The target is the molybdopterin synthase sulfur carrier subunit from Chloroflexota, possibly one domain of it: MDDNPQPAERKITMPILRVPTLLKYYLNGQTEVSVRGQTVAETLSDLTQQYPAIQTHLFDSSGKIRRHINLFLNAENIRDLNGLETPVSENDVIKVLPSVTGG
The binder is a nanobody, numbered here sequentially along its chain, and it starts as: QVQLVESGGGLVQPGGSLRLSCAASGSISSFRTVGWYRQAPGEQRESVASMYNGESFSYADSVKGRFTISRDNAKNTVALQMNSLKPEDTAVYYCHAWRSDRWSLIPYWGQGTQVTVSS

This is the structural model for those sequences.
Amino acid sequence: MDDNPQPAERKITMPILRVPTLLKYYLNGQTEVSVRGQTVAETLSDLTQQYPAIQTHLFDSSGKIRRHINLFLNAENIRDLNGLETPVSENDVIKVLPSVTGG
Amino acid sequence: QVQLVESGGGLVQPGGSLRLSCAASGSISSFRTVGWYRQAPGEQRESVASMYNGESFSYADSVKGRFTISRDNAKNTVALQMNSLKPEDTAVYYCHAWRSDRWSLIPYWGQGTQVTVSS
């Protein structure tokens, strides 16, 4: 029996996620929200669960990040890290930015 | 193709317990985020419990202290132990998981299992 009768809630990392002003409409007028997760992927899954309308603006129907969207972890594009699987810490900021040439 | 199948739902009296199980056709350990959602008639689907990378847990305020999510990699299942059940816990409960790679985030849902708490 491999039960894991853990207590209710444990500390979970809650970094800040920022979106460009064009997307604040889908976040109830906010440009920053707290999200839960230990990787970029997990924080985006939490974001879309909190604000479902933003999902189609970040991902296409196959689940792939839209080509005009860049994601940064602090000052680094996740393209230069481990993509959506990049680890996230409690002090990190995840930024959704419009694509720029050379990305 | 990954399929998620829930089991363990049913009718139970207030104060009772149920244990839901979610089996995956692929390896459940390959999902970074797994969890349980519920939807009562006429309401939006809400998160009940989530497990991130097997190490971090999040629970809805309404179920904290009563529900426990767990994973059994050997049985390839995720479970939701529901204690001290209340009529307001009545809903269809869905197993939910996210699979990701560097550039994709893909949701998977089970078909749901009914939980009814009624005296």
Every structure and every binding outcome described here comes from computation; nothing was measured at the bench.

The first design makes two substitutions in the starting nanobody: Y to W at position 52, in the second binding loop (CDR2), and I to S at position 106, in the third (CDR3). Y52 lies against the target's E42, while I106 only grazes S62. The pair scores level with the starting design, which therefore remains the running best. W52 still reaches E42 and spreads over R36, G37 and D46 as well, and S106 stays at the margin, near S62 and G63. One broad aromatic ring replacing another probably preserves what matters at position 52, though the extra contacts bring no predicted gain.

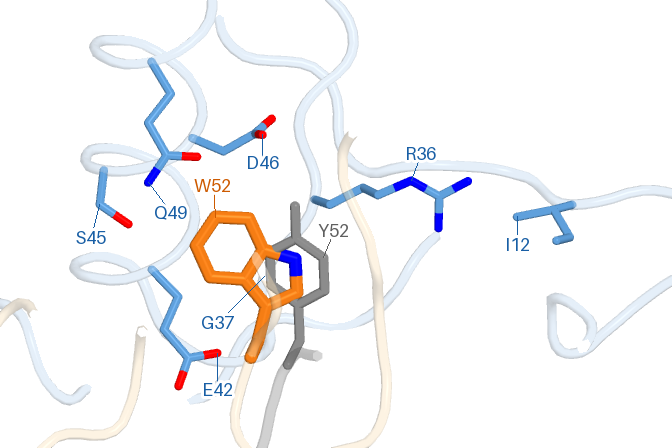
Close-up of Y to W at position 52, with the old side chain in gray, the new one in orange and the target's I12, R36, G37, E42, S45, D46 and Q49 in blue. These views use one predicted model apiece and draw its polar contacts as dashes; some don't hold up in repeat predictions, and the text doesn't count them.

Next come S to D at position 104 and L to I at position 105, neighbors in CDR3. S104 makes only light contact with the target's G63, K64 and L84. L105 does much more: its side chain rests on A41, L44, S45 and F59, and its backbone hydrogen-bonds with the backbone of G63. This design ranks worse than the running best, which stays unchanged. The variant has no reliably modelled pose, so there are no new contacts to read. Isoleucine is as greasy as leucine but branches differently, so a poorer fit in that patch is one possible reason; D104 may share the blame.

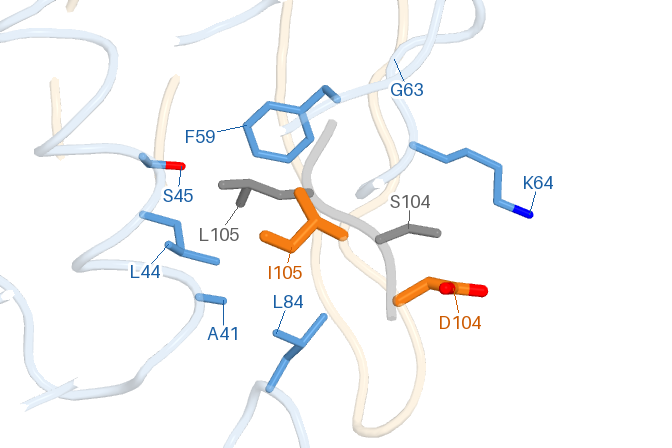
Close-up of L to I at position 105 and S to D at position 104, with the target's A41, L44, S45, F59, G63, K64 and L84.

The third design returns to CDR2 with Y to K at position 52 and S to V at position 56. As before, Y52 sits on E42; S56 has no lasting contact with the target. The calculation disfavors the pair, and the starting design is kept. Its pose is too uncertain to interpret. Lysine beside an acidic E42 looks sensible on charge alone, so the contacts do not explain the loss, and V56 cannot be ruled out as a contributor.

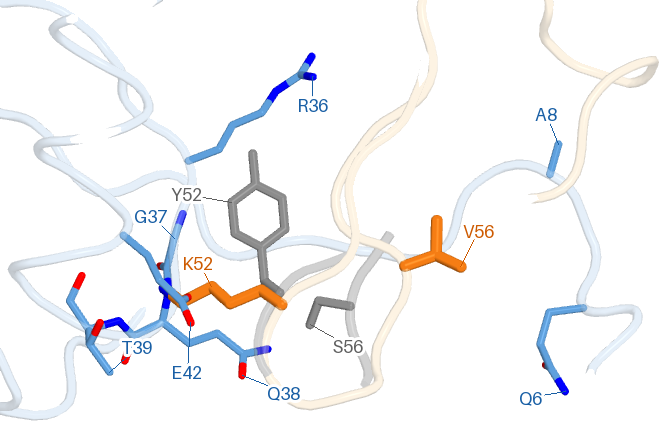
Close-up of Y to K at position 52 and S to V at position 56, the variant laid onto the earlier design's pose, with the target's Q6, A8, R36, G37, Q38, T39 and E42.

Now position 52 changes from Y to H, together with R to E at position 102 in CDR3. R102 is a busy residue: its side chain hydrogen-bonds to the backbone of the target's R79 and L81 and lies along N82, while its own backbone pairs with that of L84. The double substitution is a poorer predicted binder than the running best and is not carried forward. No dependable pose comes with it. Swapping a basic side chain for an acidic one at 102 is a drastic change and may well be costly, but H52 changes at the same time, so the blame cannot be assigned.

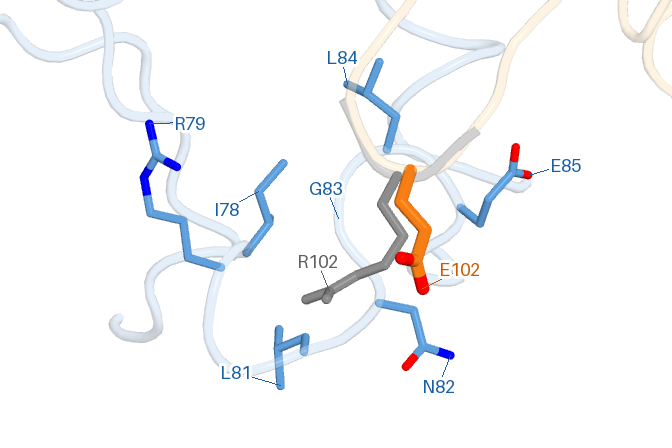
Close-up of R to E at position 102, with the target's I78, R79, L81, N82, G83, L84 and E85.

The fifth design places S to G at position 104 beside L to A at position 105. The residues replaced are the lightly touching S104 and the well-buried L105, with its hold on A41, L44, S45 and F59. This version also falls below the running best, so the starting design stands. The model again gives no trustworthy placement. Alanine is much smaller than leucine and would be expected to fill the greasy patch less well, although the added glycine could matter too.

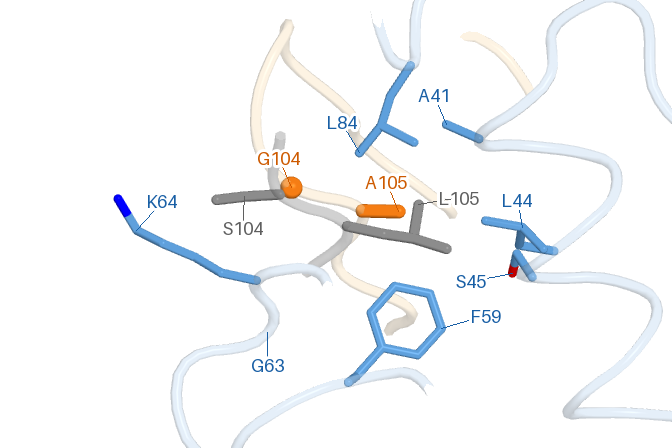
Close-up of L to A at position 105 and S to G at position 104, with the target's A41, L44, S45, F59, G63, K64 and L84.

Attention moves to R to Q at position 32, in the first binding loop (CDR1), and D to W at position 101, in CDR3. Both original residues sit at the edge: R32 skims T39 and E42, and D101 skims L84 and E85. The design is expected to be a weaker binder than the running best and is dropped. Its pose is not settled enough to show what replaces those contacts. Glutamine gives up a positive charge close to acidic E42, which may hurt, and a bulky tryptophan in place of a small aspartate may not fit; the two effects cannot be separated.

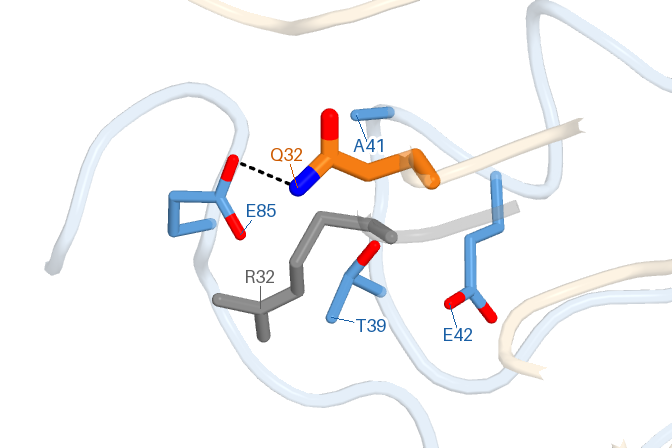
Close-up of R to Q at position 32, with the target's T39, A41, E42 and E85.

The seventh design keeps the charge at position 32, with R to K, and adds S to I at position 58 in CDR2. R32 has its slight contact with T39 and E42, and S58 just reaches R36. On the calculation, this design and the running best are about equal, so no change is adopted. K32 now lies against E42, I58 covers part of R36, and the unchanged W98 gains a hydrogen bond to S45. Lysine preserves the positive charge near E42, which probably explains why the exchange is tolerated.

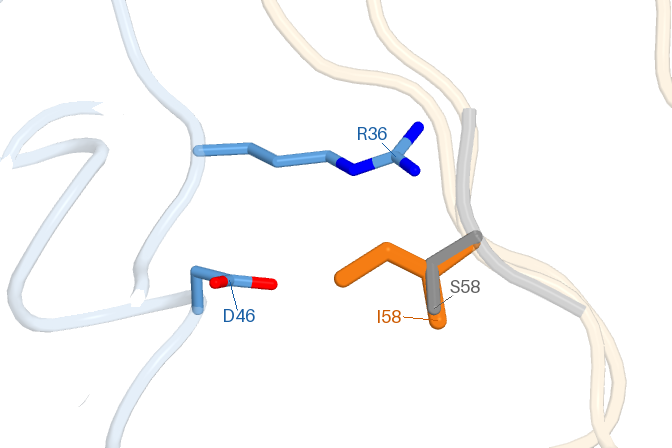
Close-up of S to I at position 58, the old binder laid onto the new pose, with the target's R36 and D46.

Next, position 52 goes from Y to E and position 101 from D to A. Y52 is the ring resting on E42; D101 is the light neighbor of L84 and E85. The pair ranks worse, leaving the starting design in place. With no confident placement, the new contacts are unknown. A glutamate facing the target's own glutamate at 42 would invite repulsion, a plausible cost, though the loss of D101 may add to it.

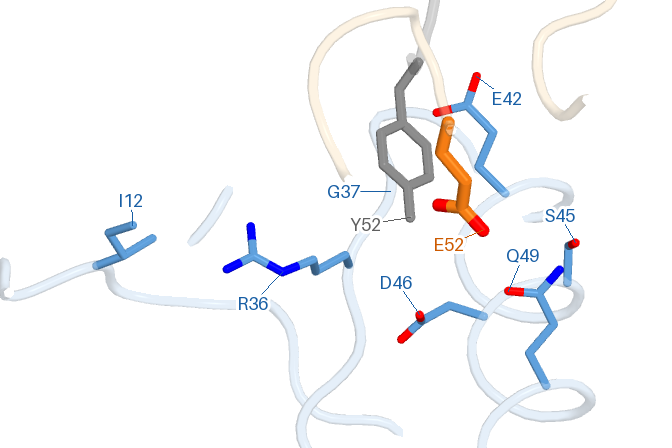
Close-up of Y to E at position 52, with the target's I12, R36, G37, E42, S45, D46 and Q49.

The ninth design combines S to R at position 58 with L to F at position 105. S58 has only its faint contact with R36, whereas L105 holds the patch formed by A41, L44, S45 and F59. The result scores below the running best and is set aside. Here too the modelled pose is unreliable. R58 brings a positive charge toward the target's positive R36, and F105 is bulkier than leucine, so either could plausibly be at fault.

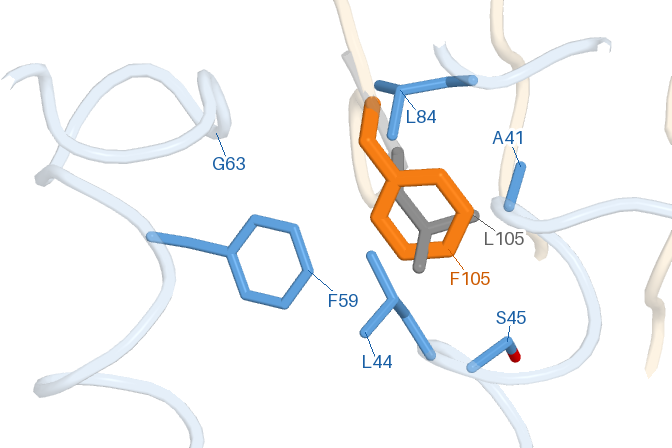
Close-up of L to F at position 105, with the target's A41, L44, S45, F59, G63 and L84.

Then come F to T at position 57 in CDR2 and P to H at position 107 in CDR3. Neither F57 nor P107 has a steady contact with the target. This design ranks better than the starting one and becomes the running best, so T57 and H107 are carried forward. The backbone at T57 now pairs with the backbone of A8 and R10, and H107 lies against S45. Trading a large greasy ring for a small polar residue may let the loop approach that strand of the target more closely, but H107 arrives in the same step and may deserve part of the credit.

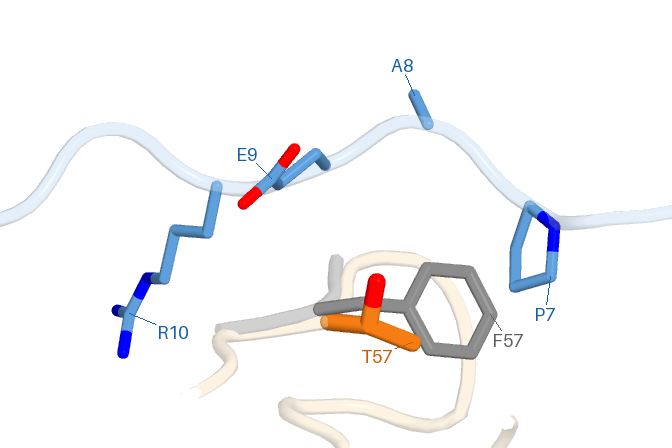
Close-up of F to T at position 57, the old binder laid onto the new pose, with the target's P7, A8, E9 and R10.

Two neighboring CDR2 residues change next: N to D at position 53 and G to D at position 54. In the running best, neither has a steady contact with the target. The new design is a better predicted binder and takes over as the running best, with both aspartates retained. D54 forms a salt bridge with R10, and the unchanged S56 gains a hydrogen bond to the same arginine. D53 still touches nothing steadily. The simplest inference is that an acidic side chain suits the basic R10, with D53's own share unresolved.

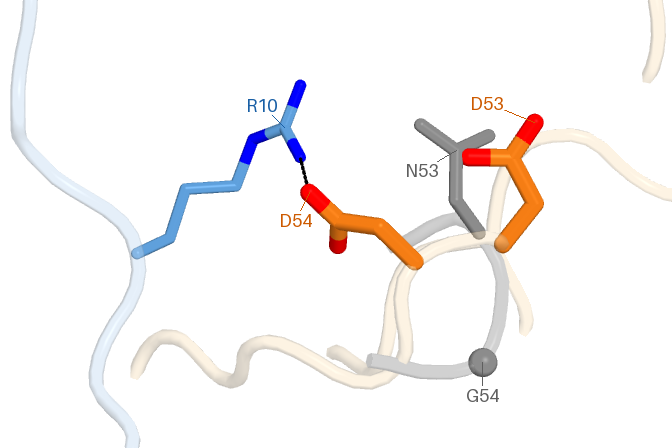
Close-up of G to D at position 54 and N to D at position 53, the old binder laid onto the new pose, with the target's R10.

The following design has T to I at position 57 and R to M at position 102. T57 pairs with R10 through the backbone. R102 hydrogen-bonds through its side chain to the backbone of L81 and to N82, rests on N82, and pairs with L84 through its own backbone. The calculation puts this design level with the running best, which is retained. I57 keeps backbone pairing with A8 and R10 and adds contact with P7. M102 loses the side-chain hydrogen bonds but keeps its place on N82, reaches G83, and still pairs with L84; elsewhere, R32 gains a hydrogen bond to T39. Methionine's long, flexible, uncharged chain may make up in packing for what it loses in polar contact.

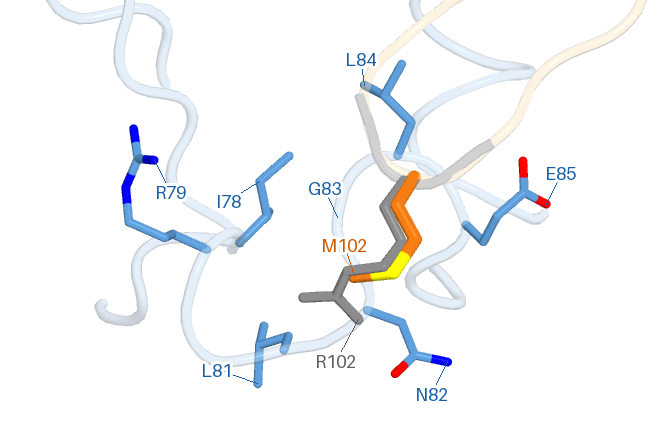
Close-up of R to M at position 102, with the target's I78, R79, L81, N82, G83, L84 and E85.

The next pair is S to T at position 56 and I to V at position 106. S56 packs against R10 and hydrogen-bonds to it; I106 only brushes S62. This design scores above the running best and replaces it, bringing T56 and V106 along. T56 keeps the hydrogen bond to R10 and also covers A8, V106 remains a marginal neighbor of S62 and G63, and R32 now forms a salt bridge with E85. Threonine adds a methyl group without losing serine's hydroxyl, which probably helps it serve both A8 and R10, though V106 is not excluded as a contributor.

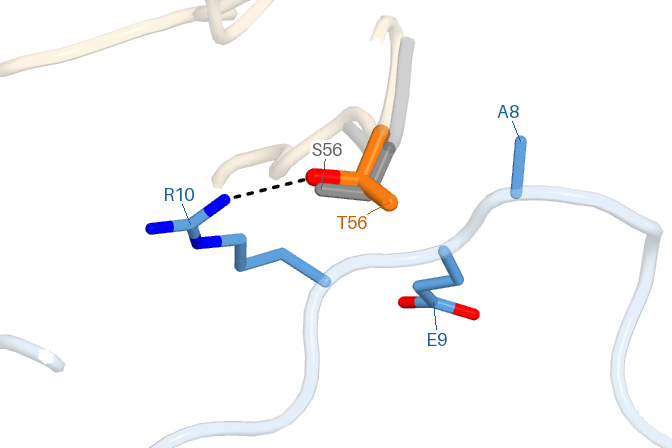
Close-up of S to T at position 56, with the target's A8, E9 and R10.

Two CDR3 substitutions follow: W to N at position 98 and R to I at position 102. W98 spreads across A41, E42 and S45, and R102 makes the polar and backbone contacts around L81, N82 and L84 described above. The outcome is far worse than the running best, and neither change is kept. N98 retains only a trace of contact with S45. I102 still sits on N82 and pairs with L84 but loses its side-chain hydrogen bonds. The loss of a large aromatic surface at 98 is the likelier cause, yet I102 changes in the same design.

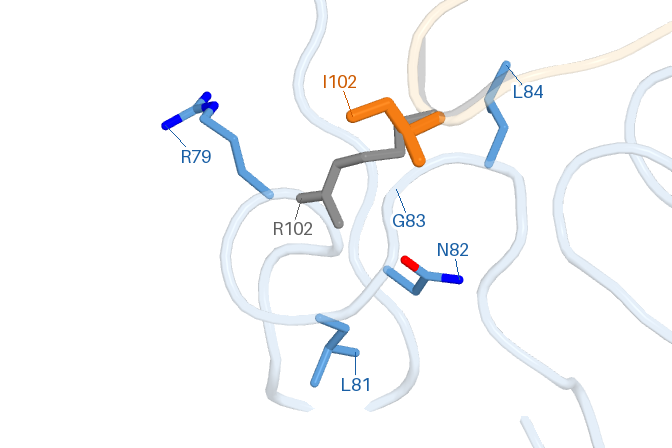
Close-up of R to I at position 102, with the target's R79, L81, N82, G83 and L84.

T to Y at position 56 now joins S to R at position 100, in CDR3. T56 has its compact contact with A8 and R10, including the hydrogen bond to R10; S100 lies lightly near A41 and E85. This is a much weaker predicted binder than the running best, which remains as it was. The pose cannot be read with confidence. Tyrosine is far larger than threonine and may not fit beside A8 and R10, while R100 adds bulk in a second place.

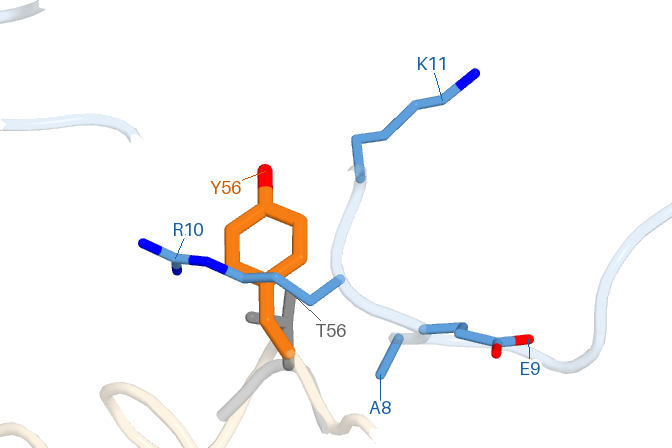
Close-up of T to Y at position 56, the variant laid onto the earlier design's pose, with the target's A8, E9, R10 and K11.

Position 56 then takes T to E, alongside D to A at position 101. T56 holds A8 and R10, and D101 is the marginal neighbor of L84 and E85. The design ranks worse and is not adopted. E56 does form a salt bridge with R10 but no longer covers A8; A101 hydrogen-bonds to E85 through its own backbone, and R102 picks up a bond to the backbone of R79. On paper these contacts look respectable, so they do not readily account for the drop.

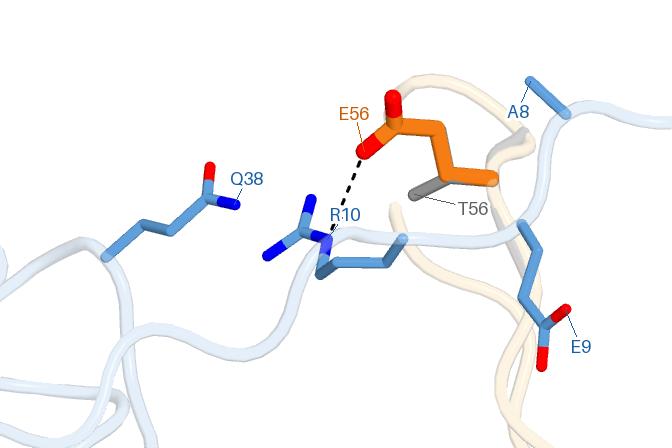
Close-up of T to E at position 56, with the target's A8, E9, R10 and Q38.

Next are Y to Q at position 52 and T to L at position 57, both in CDR2. Y52 now packs on R10 as well as E42, and T57 pairs through its backbone with A8 and R10. The calculation strongly disfavors the combination, and the running best holds. Neither Q52 nor L57 keeps a steady contact, T56 comes away from A8, and the binder's K64, a framework residue, loses its salt bridge with the target's E9. Losing the aromatic ring at 52 may loosen this whole edge, but L57 could equally be responsible.

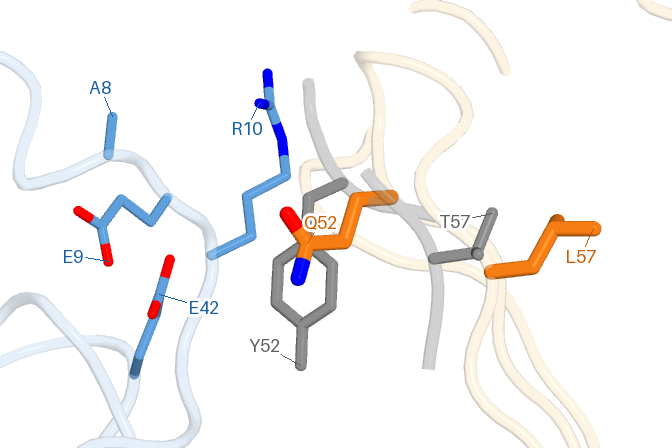
Close-up of T to L at position 57 and Y to Q at position 52, with the target's A8, E9, R10 and E42.

The next design changes W to E at position 103 and L to F at position 105. W103 packs on I78, R79 and G83 while its backbone pairs with I65; L105 covers A41, L44, S45 and F59 and pairs with G63. This design lands far below the running best and is discarded. Both backbone pairings survive, and E103 gains a salt bridge with the target's K64, but the tryptophan's packing is gone. F105 keeps S45 and F59 while losing A41 and L44. H107 trades its contact with S45 for a hydrogen bond to Q55, and R102 gains one to the backbone of R79. The new polar bonds apparently do not repay the lost nonpolar contact.

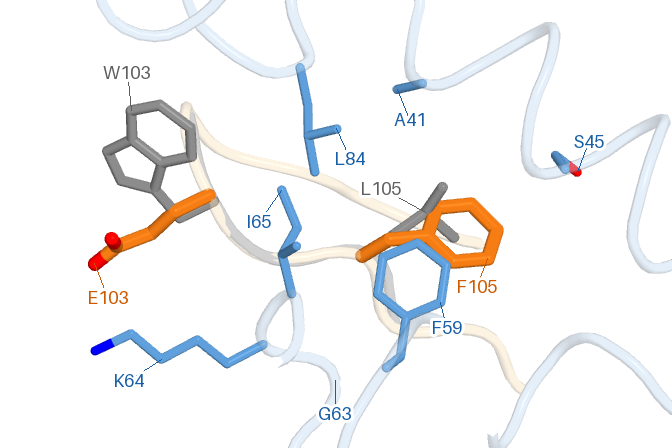
Close-up of L to F at position 105 and W to E at position 103, with the target's A41, S45, F59, G63, K64, I65 and L84.

The last design pairs R to N at position 32 with S to Q at position 100. R32 forms a salt bridge with E85, and S100 is a slight neighbor of A41 and E85. The pair is expected to be a far weaker binder than the running best, so neither substitution is kept. N32 has no steady contact; Q100 does pack on A41 and E85, and R102 loses its hydrogen bond to N82. Asparagine is short and uncharged, so it cannot replace arginine's attraction to E85, a likely part of the loss.

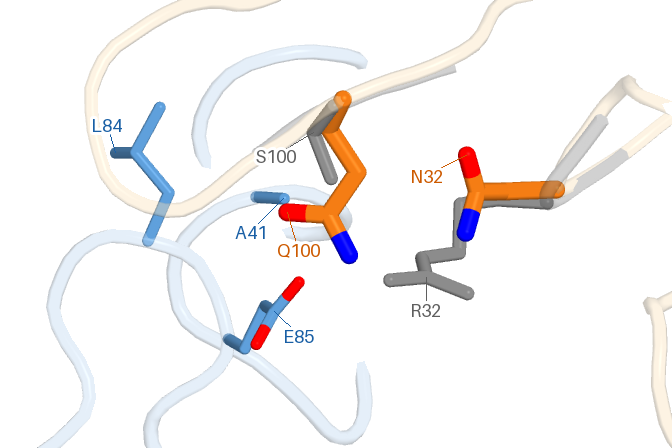
Close-up of S to Q at position 100 and R to N at position 32, with the target's A41, L84 and E85.

The best design overall is therefore the one carrying D53, D54, T56, T57, V106 and H107. It ranks far better than the starting nanobody, and its modelled interface is held with moderate confidence. Its sequence is: QVQLVESGGGLVQPGGSLRLSCAASGSISSFRTVGWYRQAPGEQRESVASMYDDETTSYADSVKGRFTISRDNAKNTVALQMNSLKPEDTAVYYCHAWRSDRWSLVHYWGQGTQVTVSS

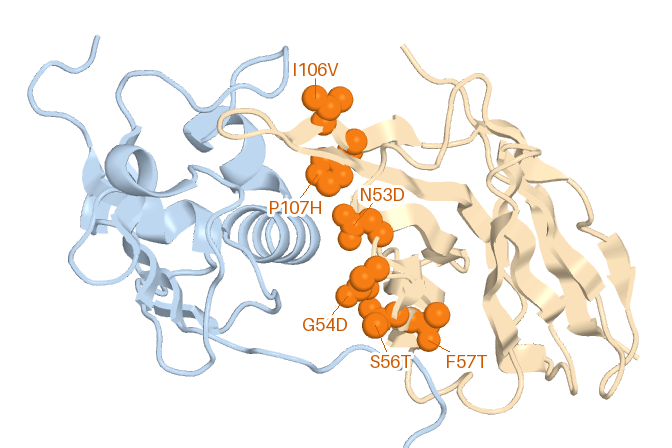
The whole final complex, with the target in pale blue, the binder in pale orange, and the side chains that differ from the start as orange spheres.

What the predictions favor on this target is a nonpolar CDR3 core flanked by charge-matched loops. Since every design changes two positions at once, these lessons describe tendencies rather than isolated effects. In the core, leucine at 105 suits the patch of A41, L44, S45 and F59: isoleucine, alanine and phenylalanine all appear in disfavored designs. Large aromatics look valuable at 98, over A41, E42 and S45, and at 103, over I78, R79 and G83; a small polar or an acidic replacement there accompanies a large loss. Position 102 seems to want a long side chain along N82. Arginine and methionine both serve, while glutamate and isoleucine occur in losing pairs.

In CDR2, position 52 favors a broad aromatic near E42, with tyrosine and tryptophan about equal, and histidine, lysine, glutamate and glutamine all in poorer designs. The basic R10 is best met by an acidic residue at 54 and a compact, hydroxyl-bearing one at 56, where threonine fares better than tyrosine or glutamate. At 57, what seems to count is backbone pairing with A8 and R10, which threonine and isoleucine both allow. In CDR1, position 32 calls for a positive charge facing E42 and E85; lysine is tolerated, but glutamine and asparagine go with losses.

The main things to avoid are trading nonpolar packing for a new salt bridge, placing bulk beside A8 and R10, and removing the aspartate at 101, whose replacements all come in disfavored pairs. The benefits of D53, V106 and H107 remain unproven even within the calculation, because each arrives with a partner that could account for the gain.